Reshaping a minibinder against an XRE-family regulator

A tryptophan sits on a helix near the N-terminus of this target, an Actinomycetes transcriptional regulator with an XRE-family helix-turn-helix domain. Facing it was a 66-residue, two-helix minibinder. Every structure and binding effect described here was inferred by computation, and none was observed experimentally.

Target sequence: MSDPGRAWEDHRRALGGFIRSQRKLARLSLRQLSALSNISNPYLSQIERGLHEPSVRVLHAIAEALDISAETLLLQAGLVREQAGGHPPAEAGASSAERAIRADPRLSDAQKEALISVYRSYTAGGPDGRDAP

Starting binder: SRKSFQSLMLMFNYFTNFAMPAKRAAEAMAGGENGEEYKRLVAELDKRLEELAAERKELEEEYAAA

Co-folded model of the target and the binder:
């Protein structure tokens, strides 16, 4: 049964669960995250439990408090893995994806190196090892 | 900064790409059984999409002025 109301609720729960996991990895209590993000403790608790959907500004404040870029957040959650769709500029060299990352003026040098390092880690061994997921 | 702006645009695209299909599915169901429930969901999703668009526009204007 593909109820759009349930799909929307499941989305909130998945997002909240990921935020909680990142907070715990950073070893922050809800109170500490509240202080860093300037979002109230009860509101953060509701977001983490999937009971309330944050606005983009709120989500961005949480990501900044956790020291996570939007790219890292979405990649680590698996939310954009199949849609890693940066448009590559026309440059020769490494793989098409790596060229697109290096040429993207929207990324800092640090962000470029992090993405390329992760990308190479997953693509080591070439097309041989990745048909499924 | 430009990095923060691009990160926010990625988040806007993500939420829009999730909310739009949910709204269309609820719209398709609003004319049938339980139509009032689905009309409420359409209104909620429409409001969220409008808020996303307005927030994005404000950030784009703020960024251009910097």
């Amino acid at each position: 049964m593909s109820d759009p109301g349930r799909a929307w609720e499941d989305h909130r729960r998945a997002l909240g669960g990921f935020i909680r996991s990142q907070r715990k990895l950073a070893r922050l209590s809800l109170r500490q995250l509240s202080a860093l993000s300037n979002i109230s403790n009860p509101y953060l608790s509701q977001i983490e439990r999937g009971l309330h959907e944050p606005s983009v500004r709120v989500l961005h404040a949480i990501a900044e408090a956790l020291d996570i870029s939007a790219e890292t957040l979405l990649l680590q959650a698996g939310l954009v893995r199949e849609q890693a769709g940066g448009h590559p500029p026309a440059e020769a060299g490494a793989s098409s994806a790596e060229r697109a990352i290096r040429a993207d003026p929207r990324l800092s040098d640090a962000q470029k190196e992090a993405l390329i390092s992760v990308y190479r880690s997953y693509t080591a061994g070439g097309p041989d090892g990745r048909d499924a997921p | 900064s430009r990095k923060s702006f691009q990160s926010l645009m990625l988040m806007f695209n993500y939420f829009t790409n999730f909310a739009m299909p949910a709204k269309r599915a609820a719209e398709a169901m609003a004319g049938g059984e339980n139509g009032e429930e689905y009309k409420r969901l359409v209104a909620e999703l429409d409001k969220r999409l409008e808020e996303l668009a307005a927030e994005r526009k404000e950030l784009e204007e703020e960024y251009a002025a910097a």

The binder's first helix lay against the target's Pro4, Trp8, His11, Val56 and Leu74, while its second reached Glu53 and Arg57. Each mutant was made from the best design so far and compared with it. Substituted residues always belong to the binder, and the residues they touch to the target.

The first mutant was Pro21→Ser/Arg48→Tyr. Pro21 had no steady contact, while Arg48 formed a salt bridge with Glu53 and a hydrogen bond to Pro54's backbone. By the model, the mutant was more likely to bind, and both substitutions were kept. Tyr48 packed against Trp8 and Glu53, and Ser21 grazed Met1. Aromatic packing or removing a mid-helix proline could explain the gain.

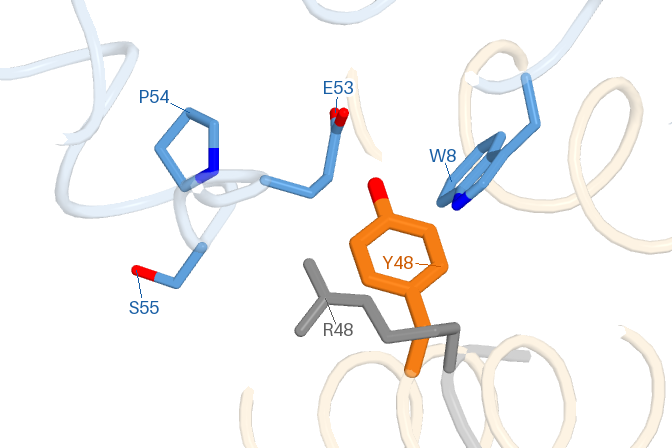
Arg48→Tyr near the target's Trp8, Glu53 and Pro54, with the old side chain gray, the new one orange and target residues blue. In every panel, a dashed line is a polar contact in that particular model; the text goes by what most predictions agree on, which may be fewer bonds.

Ser7→Gln/Leu10→Glu changed a serine that brushed His60 and Ala70 and a leucine resting on Glu71 and Leu74. Predicted binding became far less likely, and no reliable pose emerged. Glu10 may have been repelled by the target's Glu71, though Gln7 could share the blame.

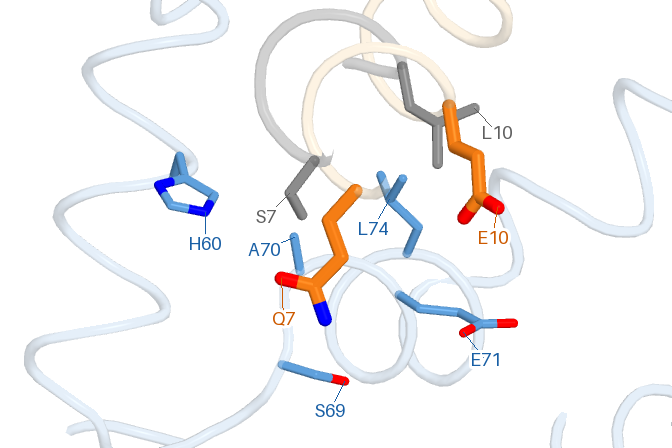
Ser7→Gln/Leu10→Glu near the target's His60, Ala70, Glu71 and Leu74.

In Leu8→Pro/Ala26→Thr, the original leucine touched Val56 and His60, and the alanine touched Pro4. The model rated this mutant much less likely to bind and could not place it with confidence. Proline disrupts helical hydrogen bonding, making it the natural suspect.

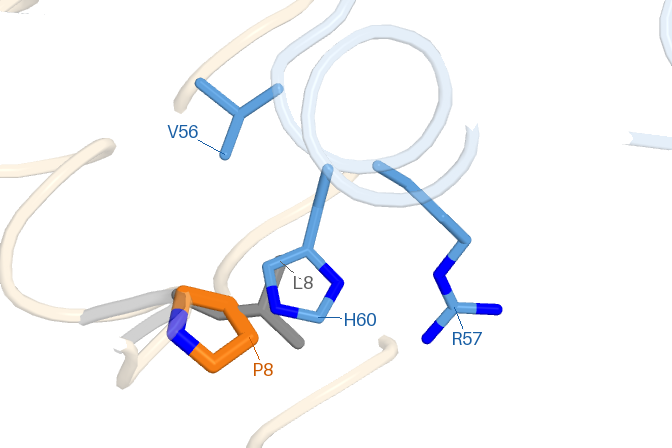
Leu8→Pro, laid onto the earlier pose, near the target's Val56, Arg57 and His60.

Tyr14→Met/Met29→Leu/Leu52→Trp altered three packing residues: Tyr14 lay on Leu74, Leu79 and Val80, Met29 on Pro4, and Leu52 on Val56. The computed chance of binding fell steeply. With no dependable pose, a lost ring at 14 could not be told apart from crowding at 52 or an effect at 29.

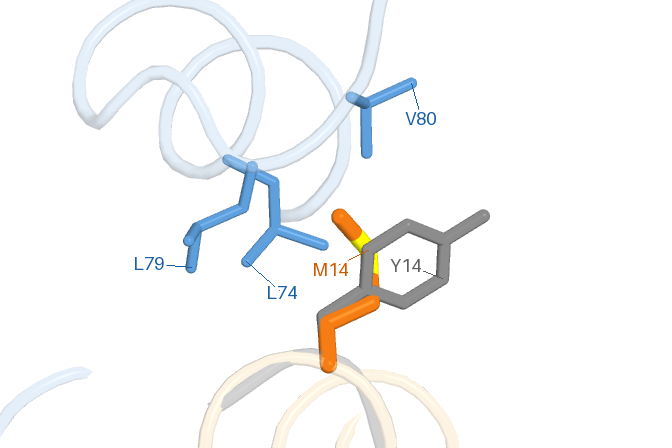
Tyr14→Met, laid onto the earlier pose, near the target's Leu74, Leu79 and Val80.

Next came Phe18→Val/Met29→His/Glu55→Ile. Phe18 touched Met1, Ala7, Trp8, His11 and Leu79, Met29 touched Pro4, and Glu55 hydrogen-bonded to Ser55 and the backbone of Val56 and Arg57. Binding was far less likely in the model, which settled on no convincing arrangement. Valine offers less surface than phenylalanine and isoleucine's side chain cannot hydrogen-bond, so either loss might have mattered.

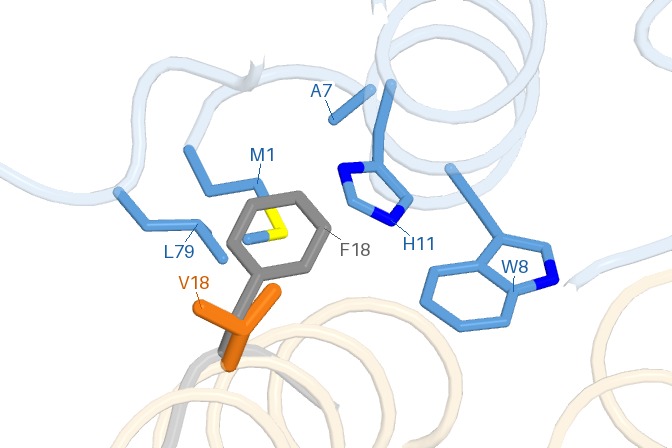
Phe18→Val, laid onto the earlier pose, near the target's Ala7, Trp8 and His11.

Tyr48→Asp replaced only the ring lying against Trp8 and Glu53. This left the design much less likely to bind, by the model, and its pose uncertain. Unlike arginine or tyrosine, aspartate is short and negative, probably a poor neighbor for the target's Glu53.

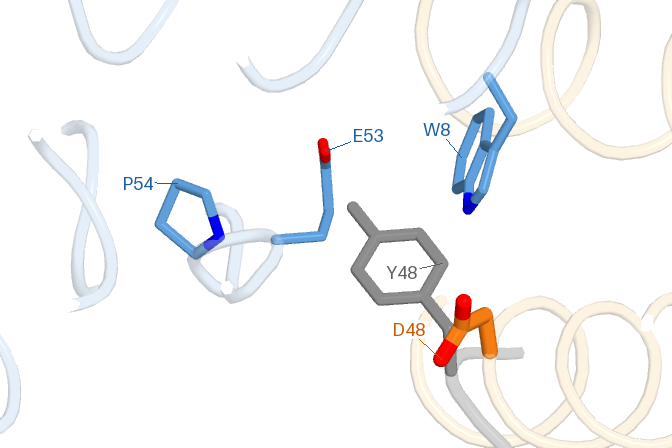
Tyr48→Asp near the target's Trp8, Glu53 and Pro54.

Tyr14→Ile singled out the residue covering Leu74, Leu79 and Val80. Modelled binding became far less likely, with no trustworthy pose. Hydrophobicity alone was apparently insufficient here, and the ring's reach or hydroxyl may have been needed.

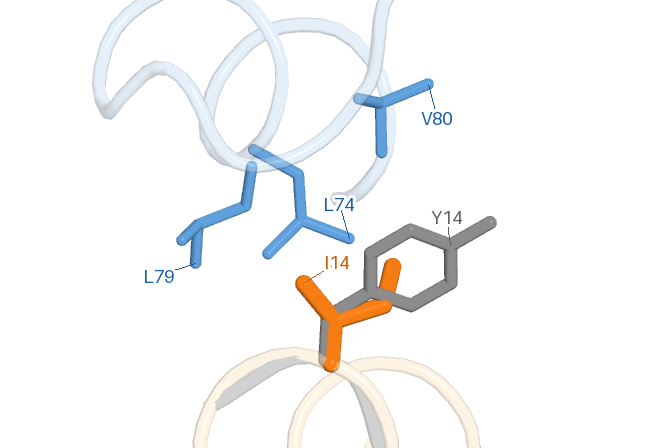
Tyr14→Ile, laid onto the earlier pose, near the target's Leu74, Leu79 and Val80.

Leu59→Ile changed a binder residue that only skimmed Arg57. The model judged it more likely to bind, and it became the best design so far. Ile59 packed against Arg57, although the binder's Phe15 lost contact with the target's Leu15. Branching nearer the backbone perhaps fitted the arginine's aliphatic stretch better.

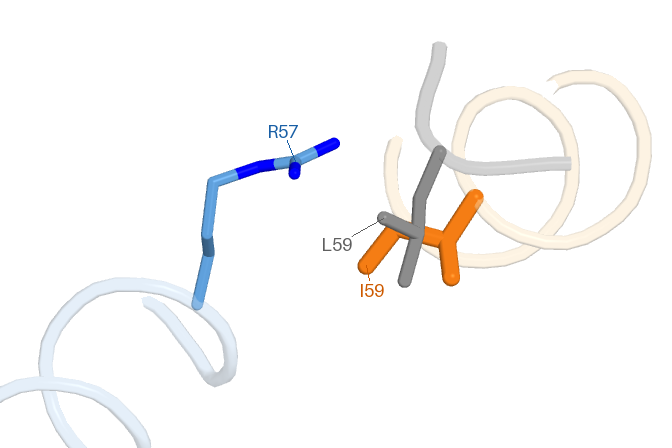
Leu59→Ile beside the target's Arg57.

Leu10→Arg/Ala66→Gln paired the leucine on Glu71 and Leu74 with a terminal alanine that had no lasting contact. This mutant was predicted to be less likely to bind. Arg10 made a salt bridge with Glu71 but gave up Leu74, and Gln66 stayed free. The charge pair seemingly did not repay the lost hydrophobic packing.

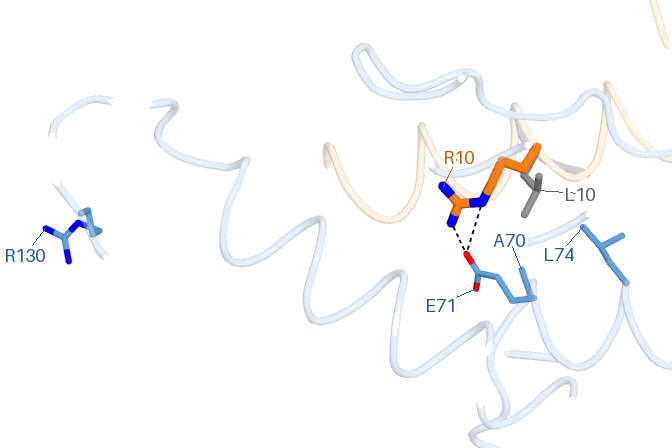
Leu10→Arg near the target's Ala70, Glu71 and Leu74.

Leu10→Arg/Tyr14→Thr/Val42→Ile changed Leu10, on Glu71 and Leu74, together with Tyr14, on Leu74, Leu79 and Val80, and Val42, which had no stable partner. The likelihood of binding dropped sharply in the model. Arg10 again paired with Glu71, Thr14 no longer reached Val80, and Ile42 gained no partner. The larger setback plausibly reflected the missing tyrosine ring.

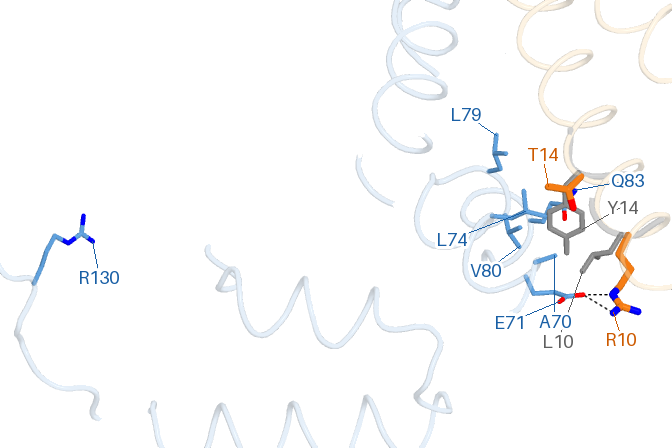
Leu10→Arg/Tyr14→Thr near the target's Glu71, Leu74, Leu79 and Val80.

Before Ser7→Val/Phe18→Leu/Glu62→Val, Ser7 grazed His60 and Ala70, Phe18 lay on Met1, Ala7, Trp8 and His11, and Glu62 formed a salt bridge with Arg57. The computation made this mutant far less likely to bind and gave no firm pose. Both an aromatic ring and a charge pair had gone, so the cause remained unresolved.

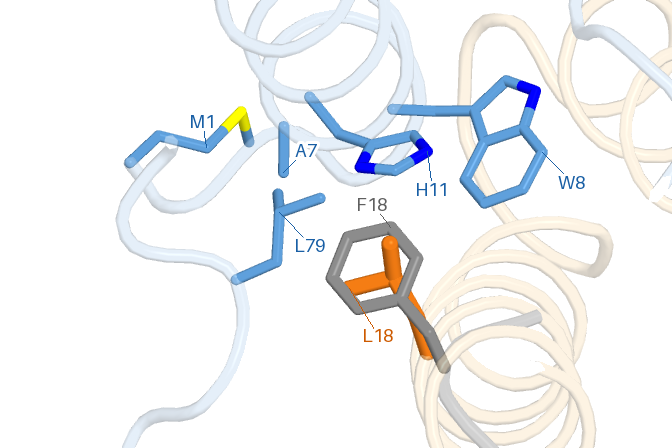
Phe18→Leu near the target's Ala7, Trp8 and His11.

Leu10→Trp/Glu55→Asp enlarged the residue on Glu71 and Leu74 and shortened the one bonded to Ser55 and the backbone of Val56 and Arg57. By the model, binding was much less likely. Trp10 kept the leucine's partners, but Asp55 scarcely reached Ser55 and lost the hydrogen bonds. Aspartate was probably too short, though tryptophan's bulk may also have hurt.

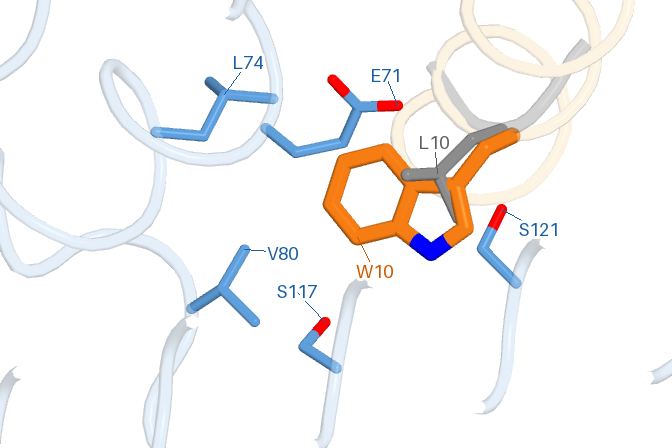
Leu10→Trp, with the old binder laid onto the new pose, near the target's Glu71, Leu74 and Val80.

In Asn17→Ala/Ala22→Leu/Ala25→Glu, Asn17 had no regular partner, Ala22 touched Met1, and Ala25 touched Met1 and Pro4. The result was more likely to bind, according to the model, and all three were carried forward. The pose shifted: Ala17 met Ala114, Leu22 packed against Pro4, Trp8 and Ala110, and Glu25 hydrogen-bonded to Ser2 while still touching Pro4. Fuller packing around Trp8 and the new contacts with a distant part of the target's chain may have contributed, but no substitution was tested alone.

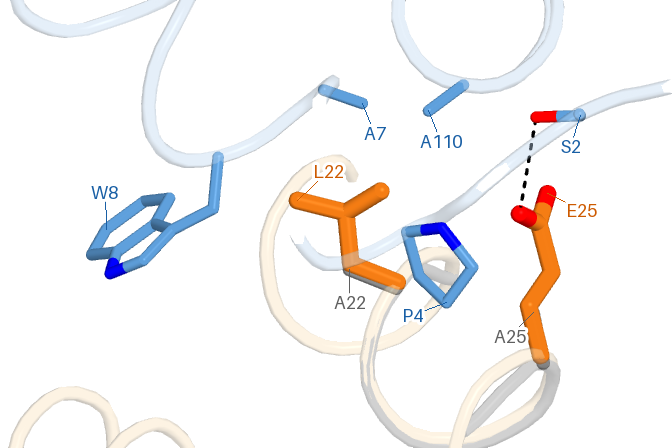
Ala22→Leu/Ala25→Glu, with the old binder laid onto the new pose, near the target's Ser2, Pro4, Trp8 and Ala110.

Phe15→Leu/Phe18→Leu/Ala26→Ile involved Phe15, against the target's His11, Leu59 and Leu74, Phe18, against Trp8, His11 and Ala110, and Ala26, just within reach of Pro4. The model found it less likely to bind. Leu15 retained only Leu74, and Leu18 lost Ala110. Ile26 packed on Pro4, but that apparently could not offset the smaller side chains at 15 and 18.

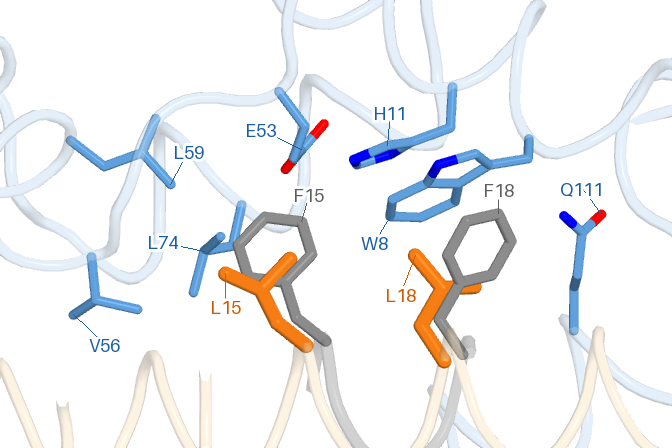
Phe15→Leu/Phe18→Leu near the target's Trp8, His11, Leu59 and Leu74.

Ala19→Tyr put a ring where there had been no steady contact. The mutant was about as likely to bind, by the model, and Ala19 stayed. Tyr19 packed against Trp8 and Glu53 and hydrogen-bonded to Glu53, while the binder's Tyr48 and Glu44 lost their hydrogen bonds to Glu53 and Trp8, respectively. Gains and losses seem to have cancelled.

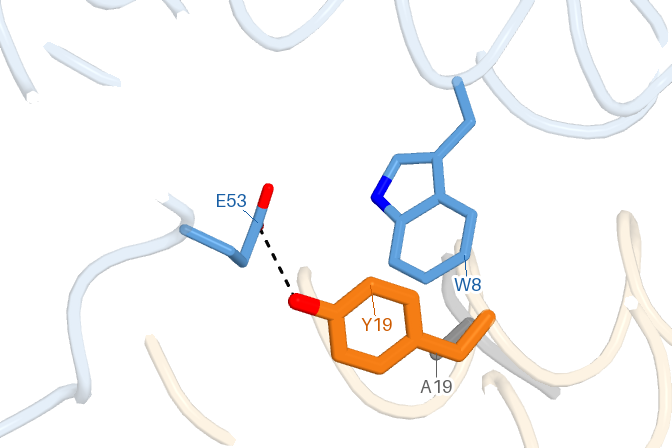
Ala19→Tyr near the target's Trp8 and Glu53.

Ile59→Leu restored the starting residue where isoleucine packed against Arg57. Binding was computed to be less likely. The leucine again made only glancing contact, and the binder's Glu55 stopped packing on Val56, supporting the idea that shape mattered here.

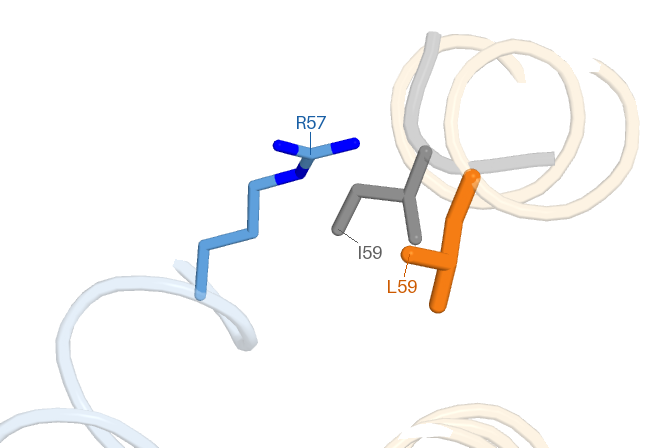
Ile59→Leu beside the target's Arg57.

Phe15→Ala/Leu22→Phe/Tyr38→Ile changed Phe15, on the target's His11, Leu59 and Leu74, and Leu22, on Pro4, Trp8 and Ala110, along with Tyr38, which touched Pro4 and hydrogen-bonded to Asp3. Its modelled likelihood of binding was far lower. In a shifted pose, Ala15 merely brushed Val56, Phe22 lay on Ala7 and Trp8, and Ile38 kept Pro4 but lost Asp3. A gap left by Phe15 is a plausible cause, though not an isolated one.

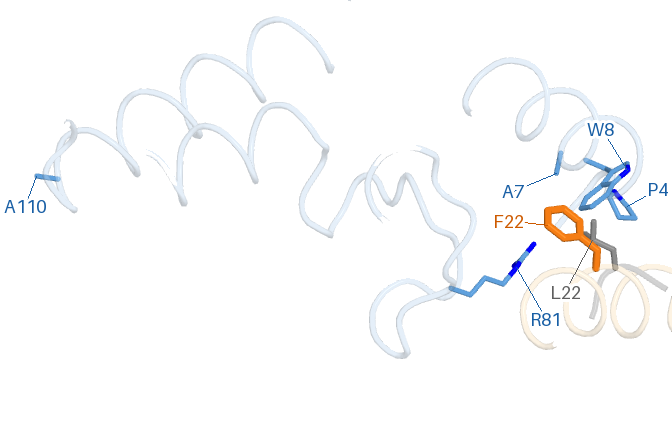
Leu22→Phe near the target's Pro4, Ala7, Trp8 and Ala110.

The best design overall carried Asn17→Ala/Pro21→Ser/Ala22→Leu/Ala25→Glu/Arg48→Tyr/Leu59→Ile. By the model, it was far more likely to bind than the starting design, and its interface was predicted with confidence.

Final binder: SRKSFQSLMLMFNYFTAFAMSLKREAEAMAGGENGEEYKRLVAELDKYLEELAAERKEIEEEYAAA

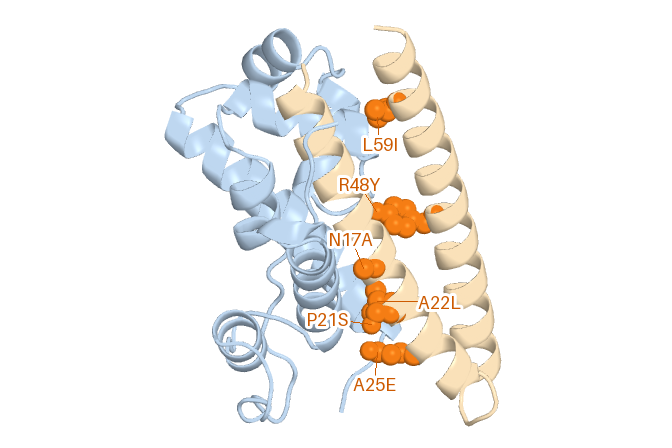
The final complex, with the target pale blue, the binder pale orange and side chains that differ from the start as orange spheres.

The predictions favor a binder that surrounds the target's Trp8 with Phe18, Leu22 and Tyr48, and covers the surface around His11 and Leu74 with aromatic rings at 14 and 15 and leucine at 10. The binder's Leu8, Met11 and Phe12 supply hydrophobic packing around the target's Val56 and His60. Near the target's Arg57, the preferred arrangement is a glutamate at 55 long enough to reach the backbone, isoleucine at 59 and a salt bridge from Glu62. At the edges, the binder's Ala17, Ser21 and Glu25 meet the target's Ala114, Glu113 and Ser2, respectively.

The evidence is most direct for Tyr14, Tyr48 and Ile59, each of which was changed alone. The predictions argue against aspartate facing the target's Glu53 and, more tentatively, against shrinking the phenylalanines, charging position 10 or putting proline inside the first helix. They give little reason to add contacts that displace existing ones.